# Fitting a minibinder to head decoration protein

How do you cover a patch of aromatic rings when charged groups lie all around it? That is the problem this site on head decoration protein poses. Nonpolar surface favors close packing, but a side chain that buries a neighboring charge may have to make up for the water it displaces.

The target sequence: MKNRVKFYGEDKKKDIVLNEFFPRKTVTLAQGEVIKYGQALVYDTTTGKYKKYDSSTPGGKLPKTFYVGADEDVDATTEDVKIQVVRASDIDGKLVVGLTDTDYAALDNLDKYGINVRFDNIEAK

Our starting binder, a helical miniprotein: SEEEERERLLRRYREYLRWMRRVVREEGGDEEMRRRARFFEAMLDAPDVTEEDLREMLEYFRERLREYRRRR

Backbone model:
């Protein structure tokens, strides 16, 4: 919790989800990935698994249907791991991992994405 | 349970989405309903949507529709 008043009882650990519009999904995280809570993830059509979003790859743009990981730190170094991902939700942008300033600028068109990234200093919907 | 089941689910999904847009346009909708509609539109283009996902989304639509009608 970055700019918010910290209170333990309602915000026990991390709370990236501010308002959930649709249930989370169980997906496969590809072998070789190591992720933190809130990692931006994209679907790999060649493997049928999810991997970290990588904005440095040529043509690497955040897809409209990207997800964020909803599990504690996950280590898939040696094998695929089943994880949960957040779908249609308002999420705390301070907790999202793997996005660049360019990605956040693109998200300024919030109404074009299935996930709405919010920051602490933005009035809640 | 035919190979056509996916296409049937997609047709119903699109029908619900059109209905939701119409409700927002004609009766007014809140920001949450508009955001849901955008997510469900985006999911039609998603390469990872399974038949099971479509069934889940359709049931979610039905539940939200019932809830919406009770309040209106």
């Amino acid at each position: 919790m970055k700019n918010r008043v910290k209170f333990y009882g309602e915000d026990k650990k991390k709370d990236i989800v501010l308002n959930e519009f649709f249930p989370r999904k169980t997906v496969t995280l590809a072998q070789g990935e190591v992720i933190k809570y809130g990692q931006a993830l994209v679907y790999d059509t060649t493997t049928g698994k999810y991997k970290k979003y990588d904005s440095s790859t040529p043509g690497g743009k955040l897809p409209k249907t990207f997800y964020v990981g909803a599990d504690e730190d996950v280590d898939a170094t040696t094998e695929d791991v089943k994880i949960q991902v957040v779908r249609a939700s308002d999420i705390d942008g301070k907790l999202v991992v793997g996005l660049t300033d360019t990605d956040y600028a693109a998200l300024d068109n919030l109404d074009k994405y299935g996930i709405n990234v919010r920051f602490d200093n933005i009035e809640a919907k | 349970s035919e190979e056509e089941e996916r296409e049937r689910l997609l047709r119903r999904y699109r029908e619900y989405l059109r209905w939701m847009r119409r409700v927002v346009r004609e009766e007014g909708g809140d920001e949450e309903m508009r955001r849901r509609a955008r997510f469900f539109e985006a999911m039609l283009d998603a390469p990872d949507v399974t038949e099971e996902d479509l069934r889940e989304m359709l049931e979610y639509f039905r539940e939200r529709l019932r809830e919406y009608r009770r309040r209106r």

Every structure and every change in binding here is a computed prediction, not a measurement.

The binder's second and third helices flank the target's Phe21 and Phe22, while the loop between those helices reaches the target's Lys25, Tyr43 and Tyr50. We compare each mutant with the best design so far, the incumbent. Replacements are always in the binder, and the residues they touch are the target's.

## Glutamate in place of Phe39

Phe39, on the second helix, lies against the target's Phe22, Arg87, Ala88 and Gly114. Introducing glutamate is predicted to lower binding. No reliable complex emerges, so we have no new contacts to inspect. This particular acid may be a poor substitute for the ring, though that sets no general rule about charge.

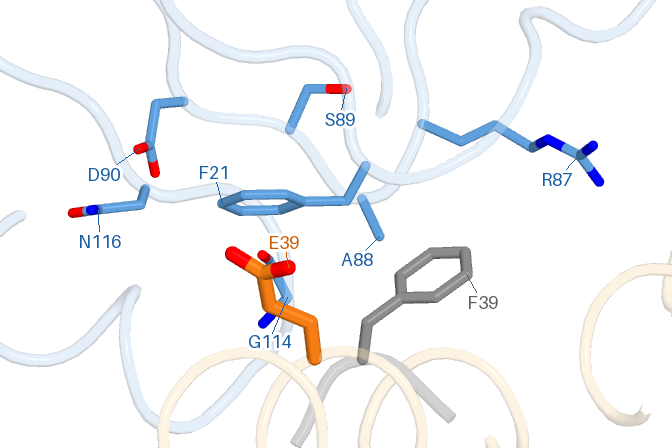
Glutamate in place of Phe39 near Arg87, Ala88 and Asp90, with the old side chain gray, the new one orange and target residues blue. Each close-up shows one of several predicted models, with close polar atoms joined by dashes; some don't hold up in repeat predictions, and the text doesn't count them.

## Arginine in place of Glu32

Glu32, earlier in that helix, rests on the target's Phe21. With arginine, modelled affinity is about the same as the incumbent's. The contact survives the charge reversal, suggesting that it depends on the flexible carbon chain these residues share.

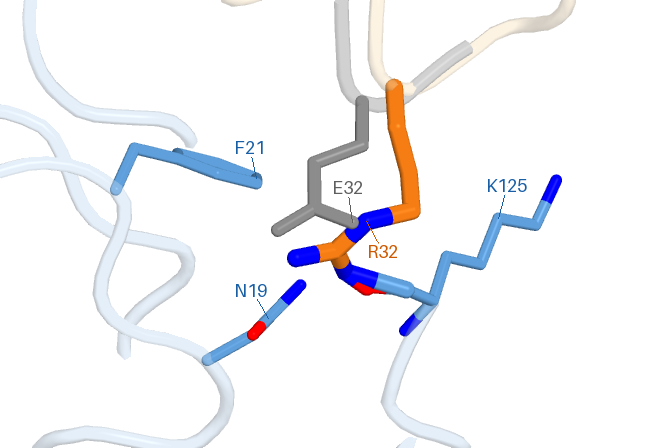
Arginine in place of Glu32, with the target's Asn19, Phe21 and Lys125.

## Valine in place of Phe39

Now valine replaces the ring that touches the target's Phe22, Arg87, Ala88 and Gly114. In the prediction, complex formation seems essentially unaffected. Valine meets Phe21 and Ala88, and the binder's Met43 picks up Phe22 and Ala88, perhaps compensating for the ring. The binder's Tyr60 loses its hydrogen bond to the target.

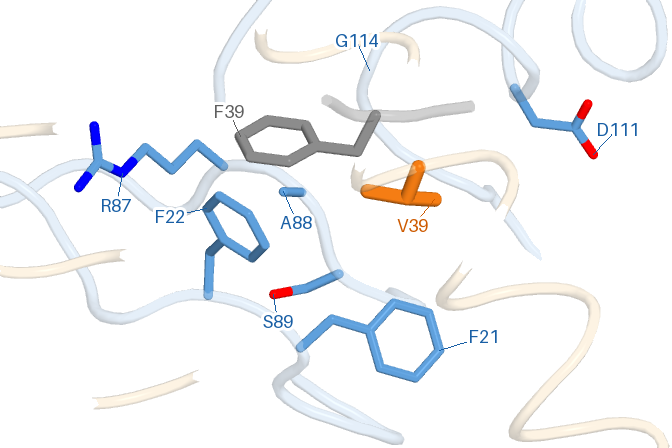
Valine in place of Phe39, with the target's Phe21, Phe22 and Ala88.

## Glutamine in place of Arg35, alanine in place of Arg38

On the second helix, Arg35 touches the target's Phe21 and Asn116 and pairs with Asp90, but sits near the positive Arg118. Arg38 forms a salt bridge with Asp111. The model suggests that these replacements leave affinity roughly where it was. Glutamine hydrogen-bonds to Asn116 and touches Leu110, while alanine still meets Asp111. The new hydrogen bond and relieved repulsion may offset the lost salt bridges.

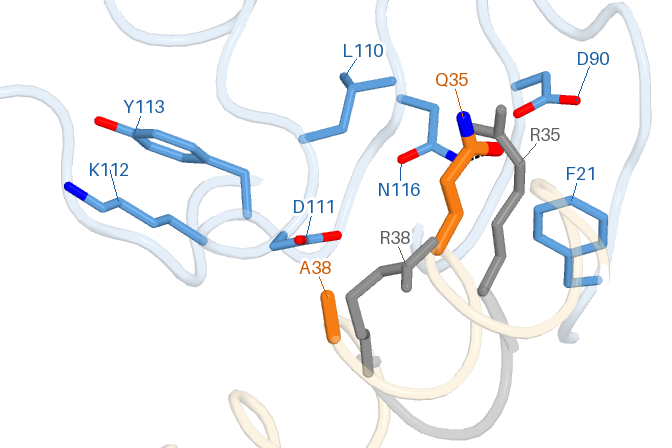
Glutamine in place of Arg35 and alanine in place of Arg38, near the target's Asp90, Asp111 and Asn116.

## Tyrosine in place of Arg36, tryptophan in place of Pro47

Arg36 leans on the target's Phe21, and Pro47, in the binder's loop, on Tyr43 and Thr45. Introducing these aromatic rings is expected to lower binding. The model finds no convincing placement. Crowding or a loosened loop could be responsible, and we cannot tell which replacement matters.

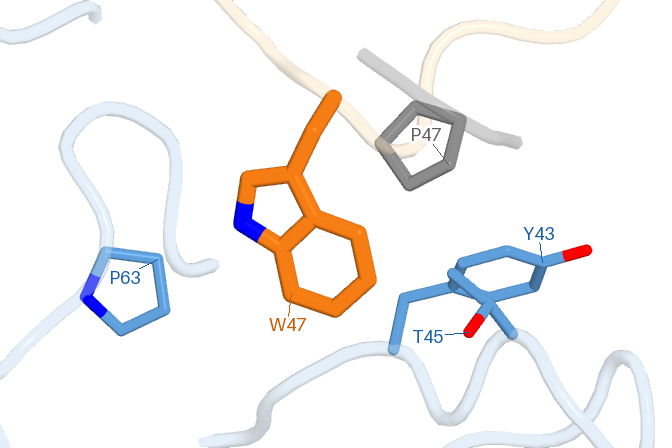
Tryptophan in place of Pro47, with the target's Tyr43, Thr45 and Pro63.

## Leucine in place of Phe39, tyrosine in place of Asp48

Phe39 lies against the target's Phe22 and Ala88. Asp48, in the loop, makes a salt bridge and a backbone hydrogen bond with Lys25, and hydrogen-bonds to Tyr50 and Tyr67. This mutant's predicted affinity falls below the incumbent's, and its docking is uncertain. Tyrosine cannot reproduce that compact carboxylate network, but leucine may contribute to the loss too.

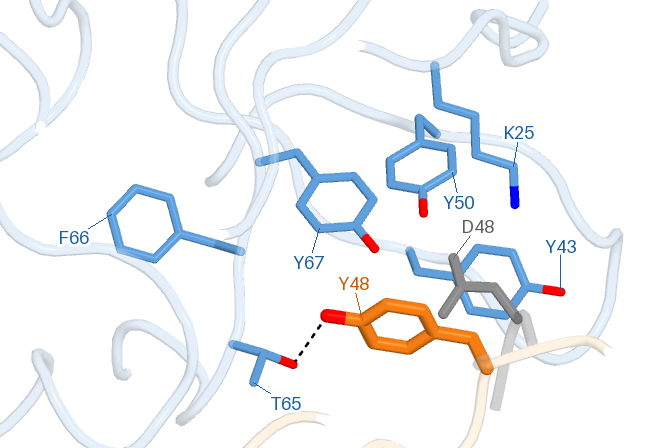
Tyrosine in place of Asp48, with the target's Lys25, Tyr50 and Tyr67.

## Tryptophan in place of Arg35, aspartate in place of Phe39

Here we give up Arg35's salt bridge to the target's Asp90 and Phe39's ring against Phe22. Modelled complex formation seems about as favorable as before. Tryptophan covers Asp111, Asn116 and Arg118. Aspartate hydrogen-bonds to Asn116, though it approaches the like charge of Asp90. Meanwhile the binder's Arg36 pairs with Asp90 and its Met43 reaches Phe22, a rearrangement that may let this mutant accommodate an acid at 39.

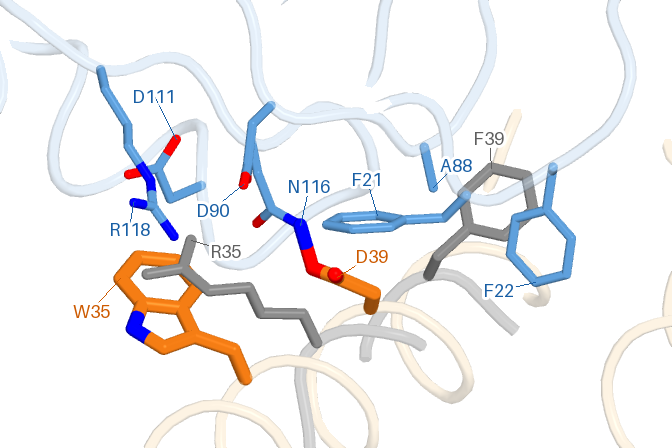
Tryptophan in place of Arg35 and aspartate in place of Phe39, near the target's Asp90, Asn116 and Arg118.

## Isoleucine in place of Phe39

Isoleucine offers a branched hydrocarbon where the ring meets the target's Phe22, Arg87, Ala88 and Gly114. The model leaves affinity about where it was. Like valine, isoleucine touches Phe21 and Ala88, and the binder's Met43 again reaches Phe22, apparently making up the difference.

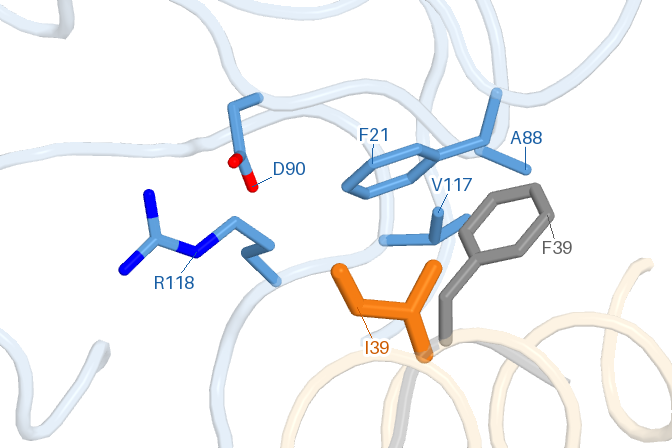
Isoleucine in place of Phe39 near the target's Phe21 and Ala88, with the old binder laid onto the new pose.

## Phenylalanine in place of Tyr60

Tyr60, on the third helix, touches the target's Phe21, Phe22 and Pro23 and hydrogen-bonds to Phe21's backbone. Introducing phenylalanine is predicted to leave binding largely intact. Only the Phe22 contact remains, so the hydroxyl seems to add little here. The incumbent is still our starting design.

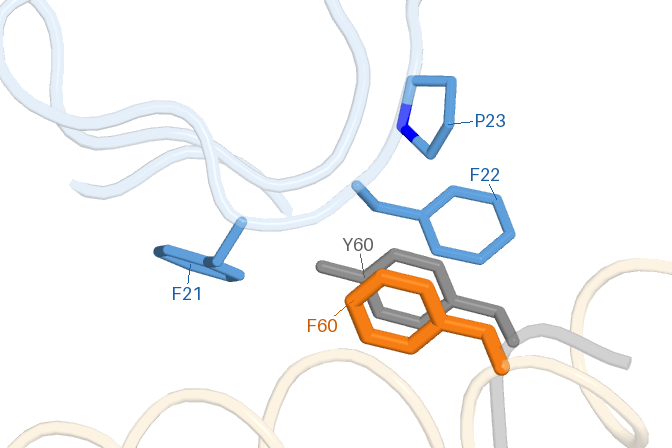
Phenylalanine in place of Tyr60, with the target's Phe21, Phe22 and Pro23.

## Methionine in place of Arg35, leucine in place of Arg36

Both arginines touch the target's Phe21, and Arg35 also lies near Asp90 and Arg118. This mutant's computed affinity is far higher than the incumbent's. Methionine extends across Phe21, Gly114, Ile115 and Asn116, while leucine meets Phe21 and Phe22. Covering the rings with nonpolar chains probably outweighs the lost salt bridge, although we cannot divide the credit. Both replacements go forward in the new incumbent.

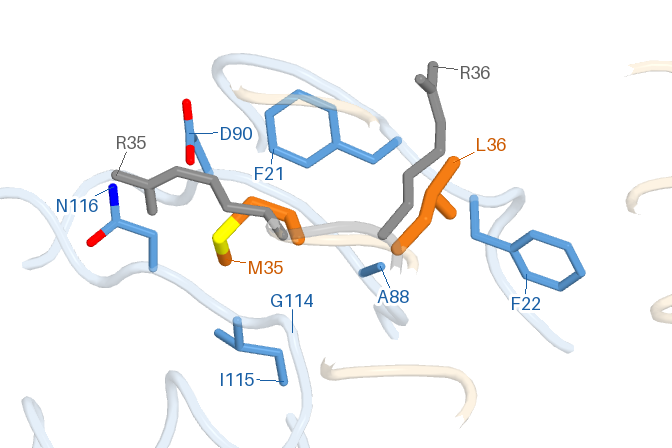
Methionine in place of Arg35 and leucine in place of Arg36, near the target's Phe21, Phe22 and Gly114.

## Proline in place of Glu32, isoleucine in place of Met35

Glu32 and Met35 share the target's Phe21, with methionine reaching on to Gly114, Ile115 and Asn116. Relative to the incumbent, the pair seems to disfavor the predicted complex. Both still touch Phe21, but isoleucine trades Gly114 and Ile115 for Ala88. Its branched shape may fit less well, or proline may strain the helix.

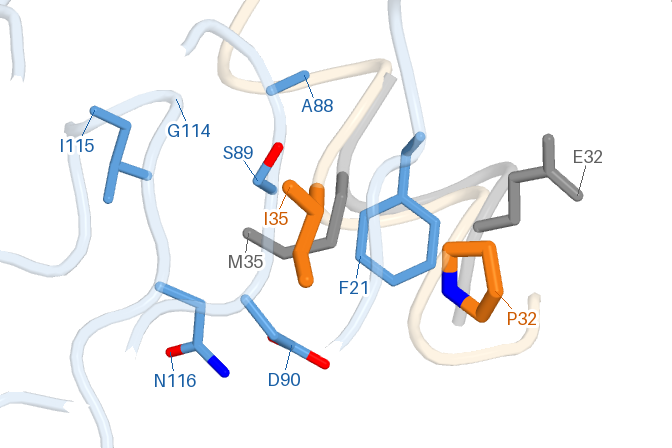
Proline in place of Glu32 and isoleucine in place of Met35, near the target's Phe21, Ala88 and Gly114.

## Valine in place of Phe39, beside Met35 and Leu36

In this incumbent, Phe39 touches the target's Phe22, Arg87 and Ala88. The model suggests that valine leaves affinity far lower than before. It reaches only Ala88, the binder shifts, Leu36 loses the target's Phe22, and Met35 loses Ile115. The same replacement was tolerated earlier, so the ring now seems to support its neighbors' packing. A tolerance found in one design need not transfer to the next.

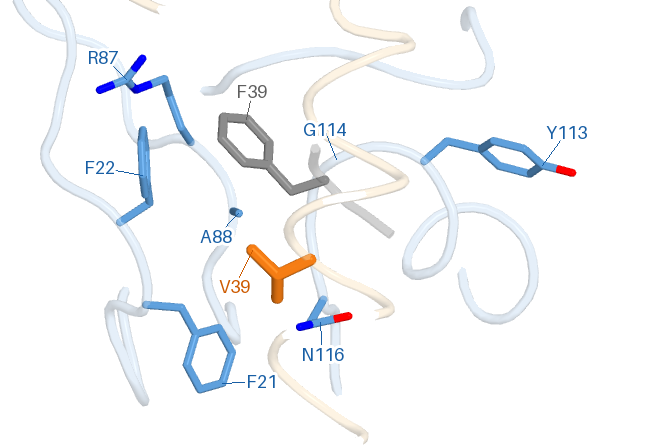
Valine in place of Phe39, with the target's Phe22, Arg87 and Ala88.

## Tryptophan in place of Glu32

Glu32 still rests on the target's Phe21. Introducing tryptophan is expected to lower binding. The indole only grazes Phe21, and the binder's Met35 loses Ile115. A broad, rigid ring seems to suit this spot less than a flexible chain.

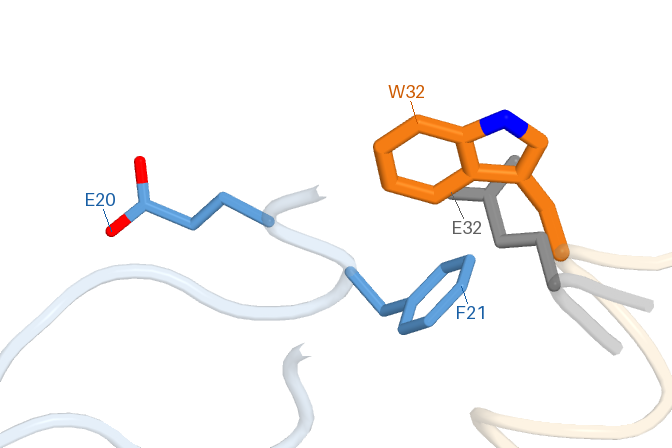
Tryptophan in place of Glu32, with the target's Glu20 and Phe21.

## Glutamine in place of Arg21, tyrosine in place of Phe40

The binder's Arg21, on the first helix, has no lasting contact with the target, while Phe40, on the second, touches Phe22. This mutant's predicted affinity is higher than the incumbent's. Glutamine also makes no lasting contact, tyrosine keeps Phe22, and the binder's Met35 loses Ile115 and Asn116. These contacts do not explain the gain. We carry both replacements forward without crediting either.

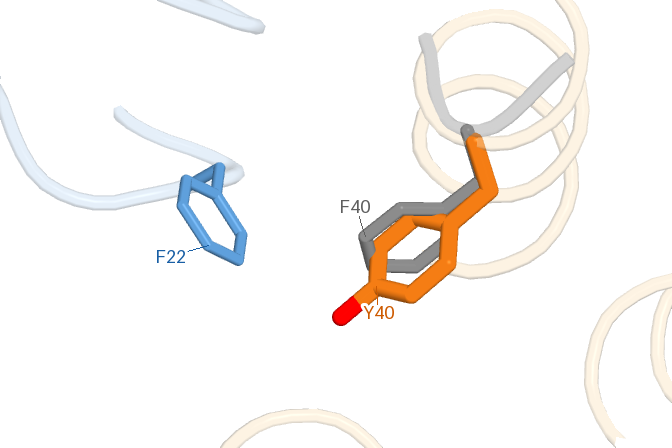
Tyrosine in place of Phe40, with the target's Phe22.

## Lysine in place of Met43

Met43, late in the second helix, just brushes the target's Lys64. Lysine seems to favor the modelled complex relative to the incumbent. It hydrogen-bonds to Lys64's backbone and to Tyr67, and lies against that tyrosine. The binder's loop also gains contacts with Lys64 and Thr65, though Asp48 loses a salt bridge to Lys64. A long chain ending in a donor probably suits these acceptors, which methionine cannot serve. Lys43 joins the incumbent.

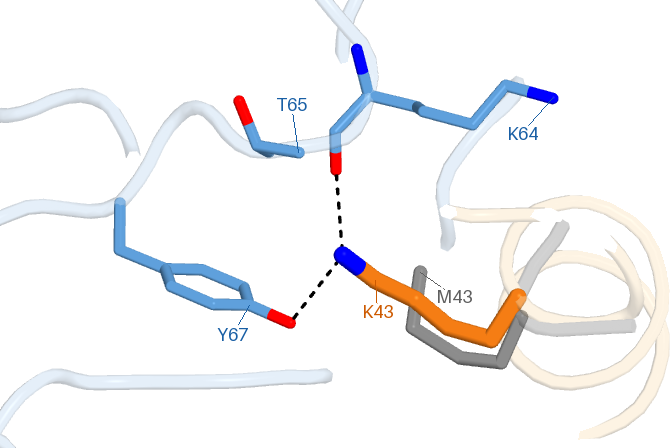
Lysine in place of Met43, with the target's Lys64, Thr65 and Tyr67.

## Leucine in place of Phe39, glutamine in place of Pro47

Phe39 touches the target's Phe22, Arg87 and Ala88, and Pro47 its Tyr43, Thr45 and Thr65. The model puts this mutant's affinity far below the incumbent's. Leucine meets only Ala88 and Gly114, glutamine misses Thr65, and the binder's Tyr40 loses Phe22. Poorer coverage of Phe22 echoes the second valine mutant, but losing proline's rigidity may matter too.

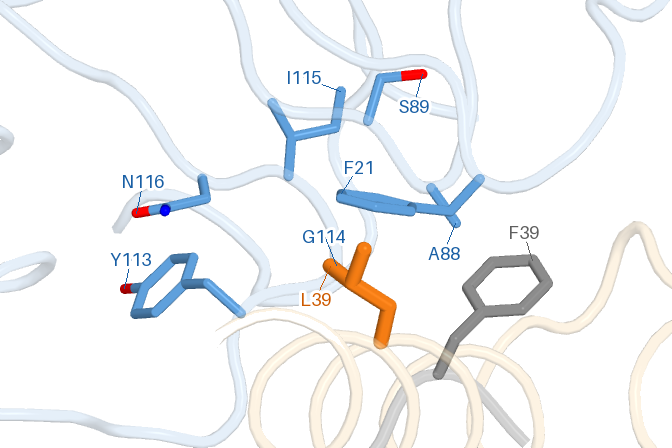
Leucine in place of Phe39, with the target's Phe21, Ala88 and Gly114.

## Asparagine in place of Arg38, glutamine in place of Arg72

Arg38 now pairs with the target's Asp111, hydrogen-bonds to its backbone and touches Lys112. Arg72, at the binder's tail, makes no persistent contact. Introducing these amides is predicted to leave binding much as it is. Gln72 stays free, and Asn38 keeps the hydrogen bond and Lys112, so the salt bridge appears dispensable.

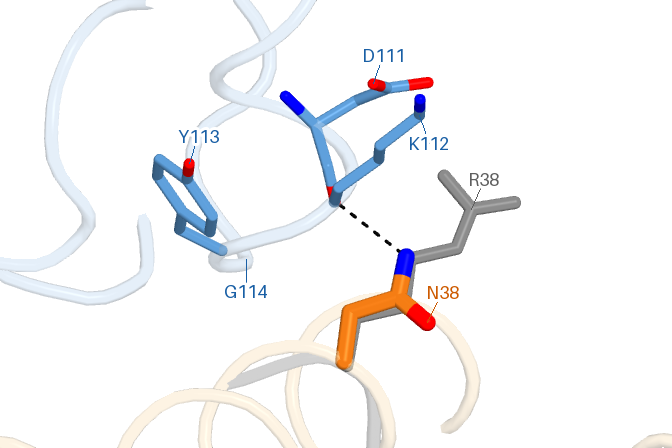
Asparagine in place of Arg38, with the target's Asp111 and Lys112.

## Asparagine in place of Arg38, phenylalanine in place of Met57

Arg38 engages the target's Asp111 and Lys112, while Met57, on the third helix, touches Phe22. Computed affinity is about the same as the incumbent's. Asparagine again loses only the salt bridge, and phenylalanine meets Phe22 without finding new partners, which may explain why little changes.

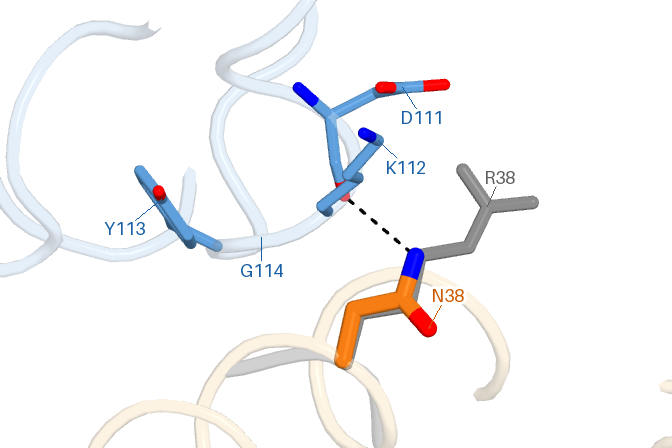
Asparagine in place of Arg38, beside the target's Asp111, Lys112 and Tyr113.

## What this target wants

The best design carries Gln21, Met35, Leu36, Tyr40 and Lys43. Its modelled interface is confident, and it is predicted to bind far better than the start.

Its sequence: SEEEERERLLRRYREYLRWMQRVVREEGGDEEMRMLARFYEAKLDAPDVTEEDLREMLEYFRERLREYRRRR

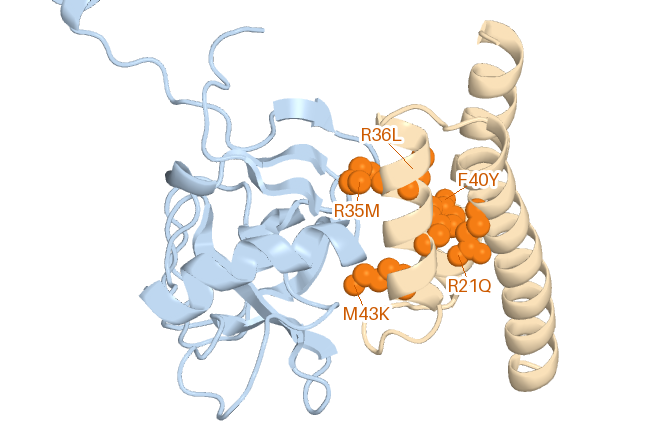
The final complex, with the target pale blue, the binder pale orange and the side chains that differ from the start as orange spheres.

The predictions favor nonpolar cover for the target's Phe21 and Phe22: methionine at binder position 35 and leucine at 36, supported by phenylalanine at 39. The binder's Tyr40, Met57 and Tyr60 complete that cover. Tyr40 arrives together with Gln21, so their separate value is unknown.

Beside this patch, they favor a long hydrogen-bond donor, lysine, at 43, reaching the target's Tyr67 and the backbone of Lys64. In the binder's loop, keeping Pro47 against Tyr43 and Asp48 against Lys25 and Tyr50 is prudent, although neither is tested alone. The salt bridge from binder position 38 and the hydroxyl at 60 appear optional.

Position 32 seems to suit a flexible chain, so avoid tryptophan there and be wary of proline. Above all, once Met35 and Leu36 are present, the predictions argue against shrinking the ring at 39.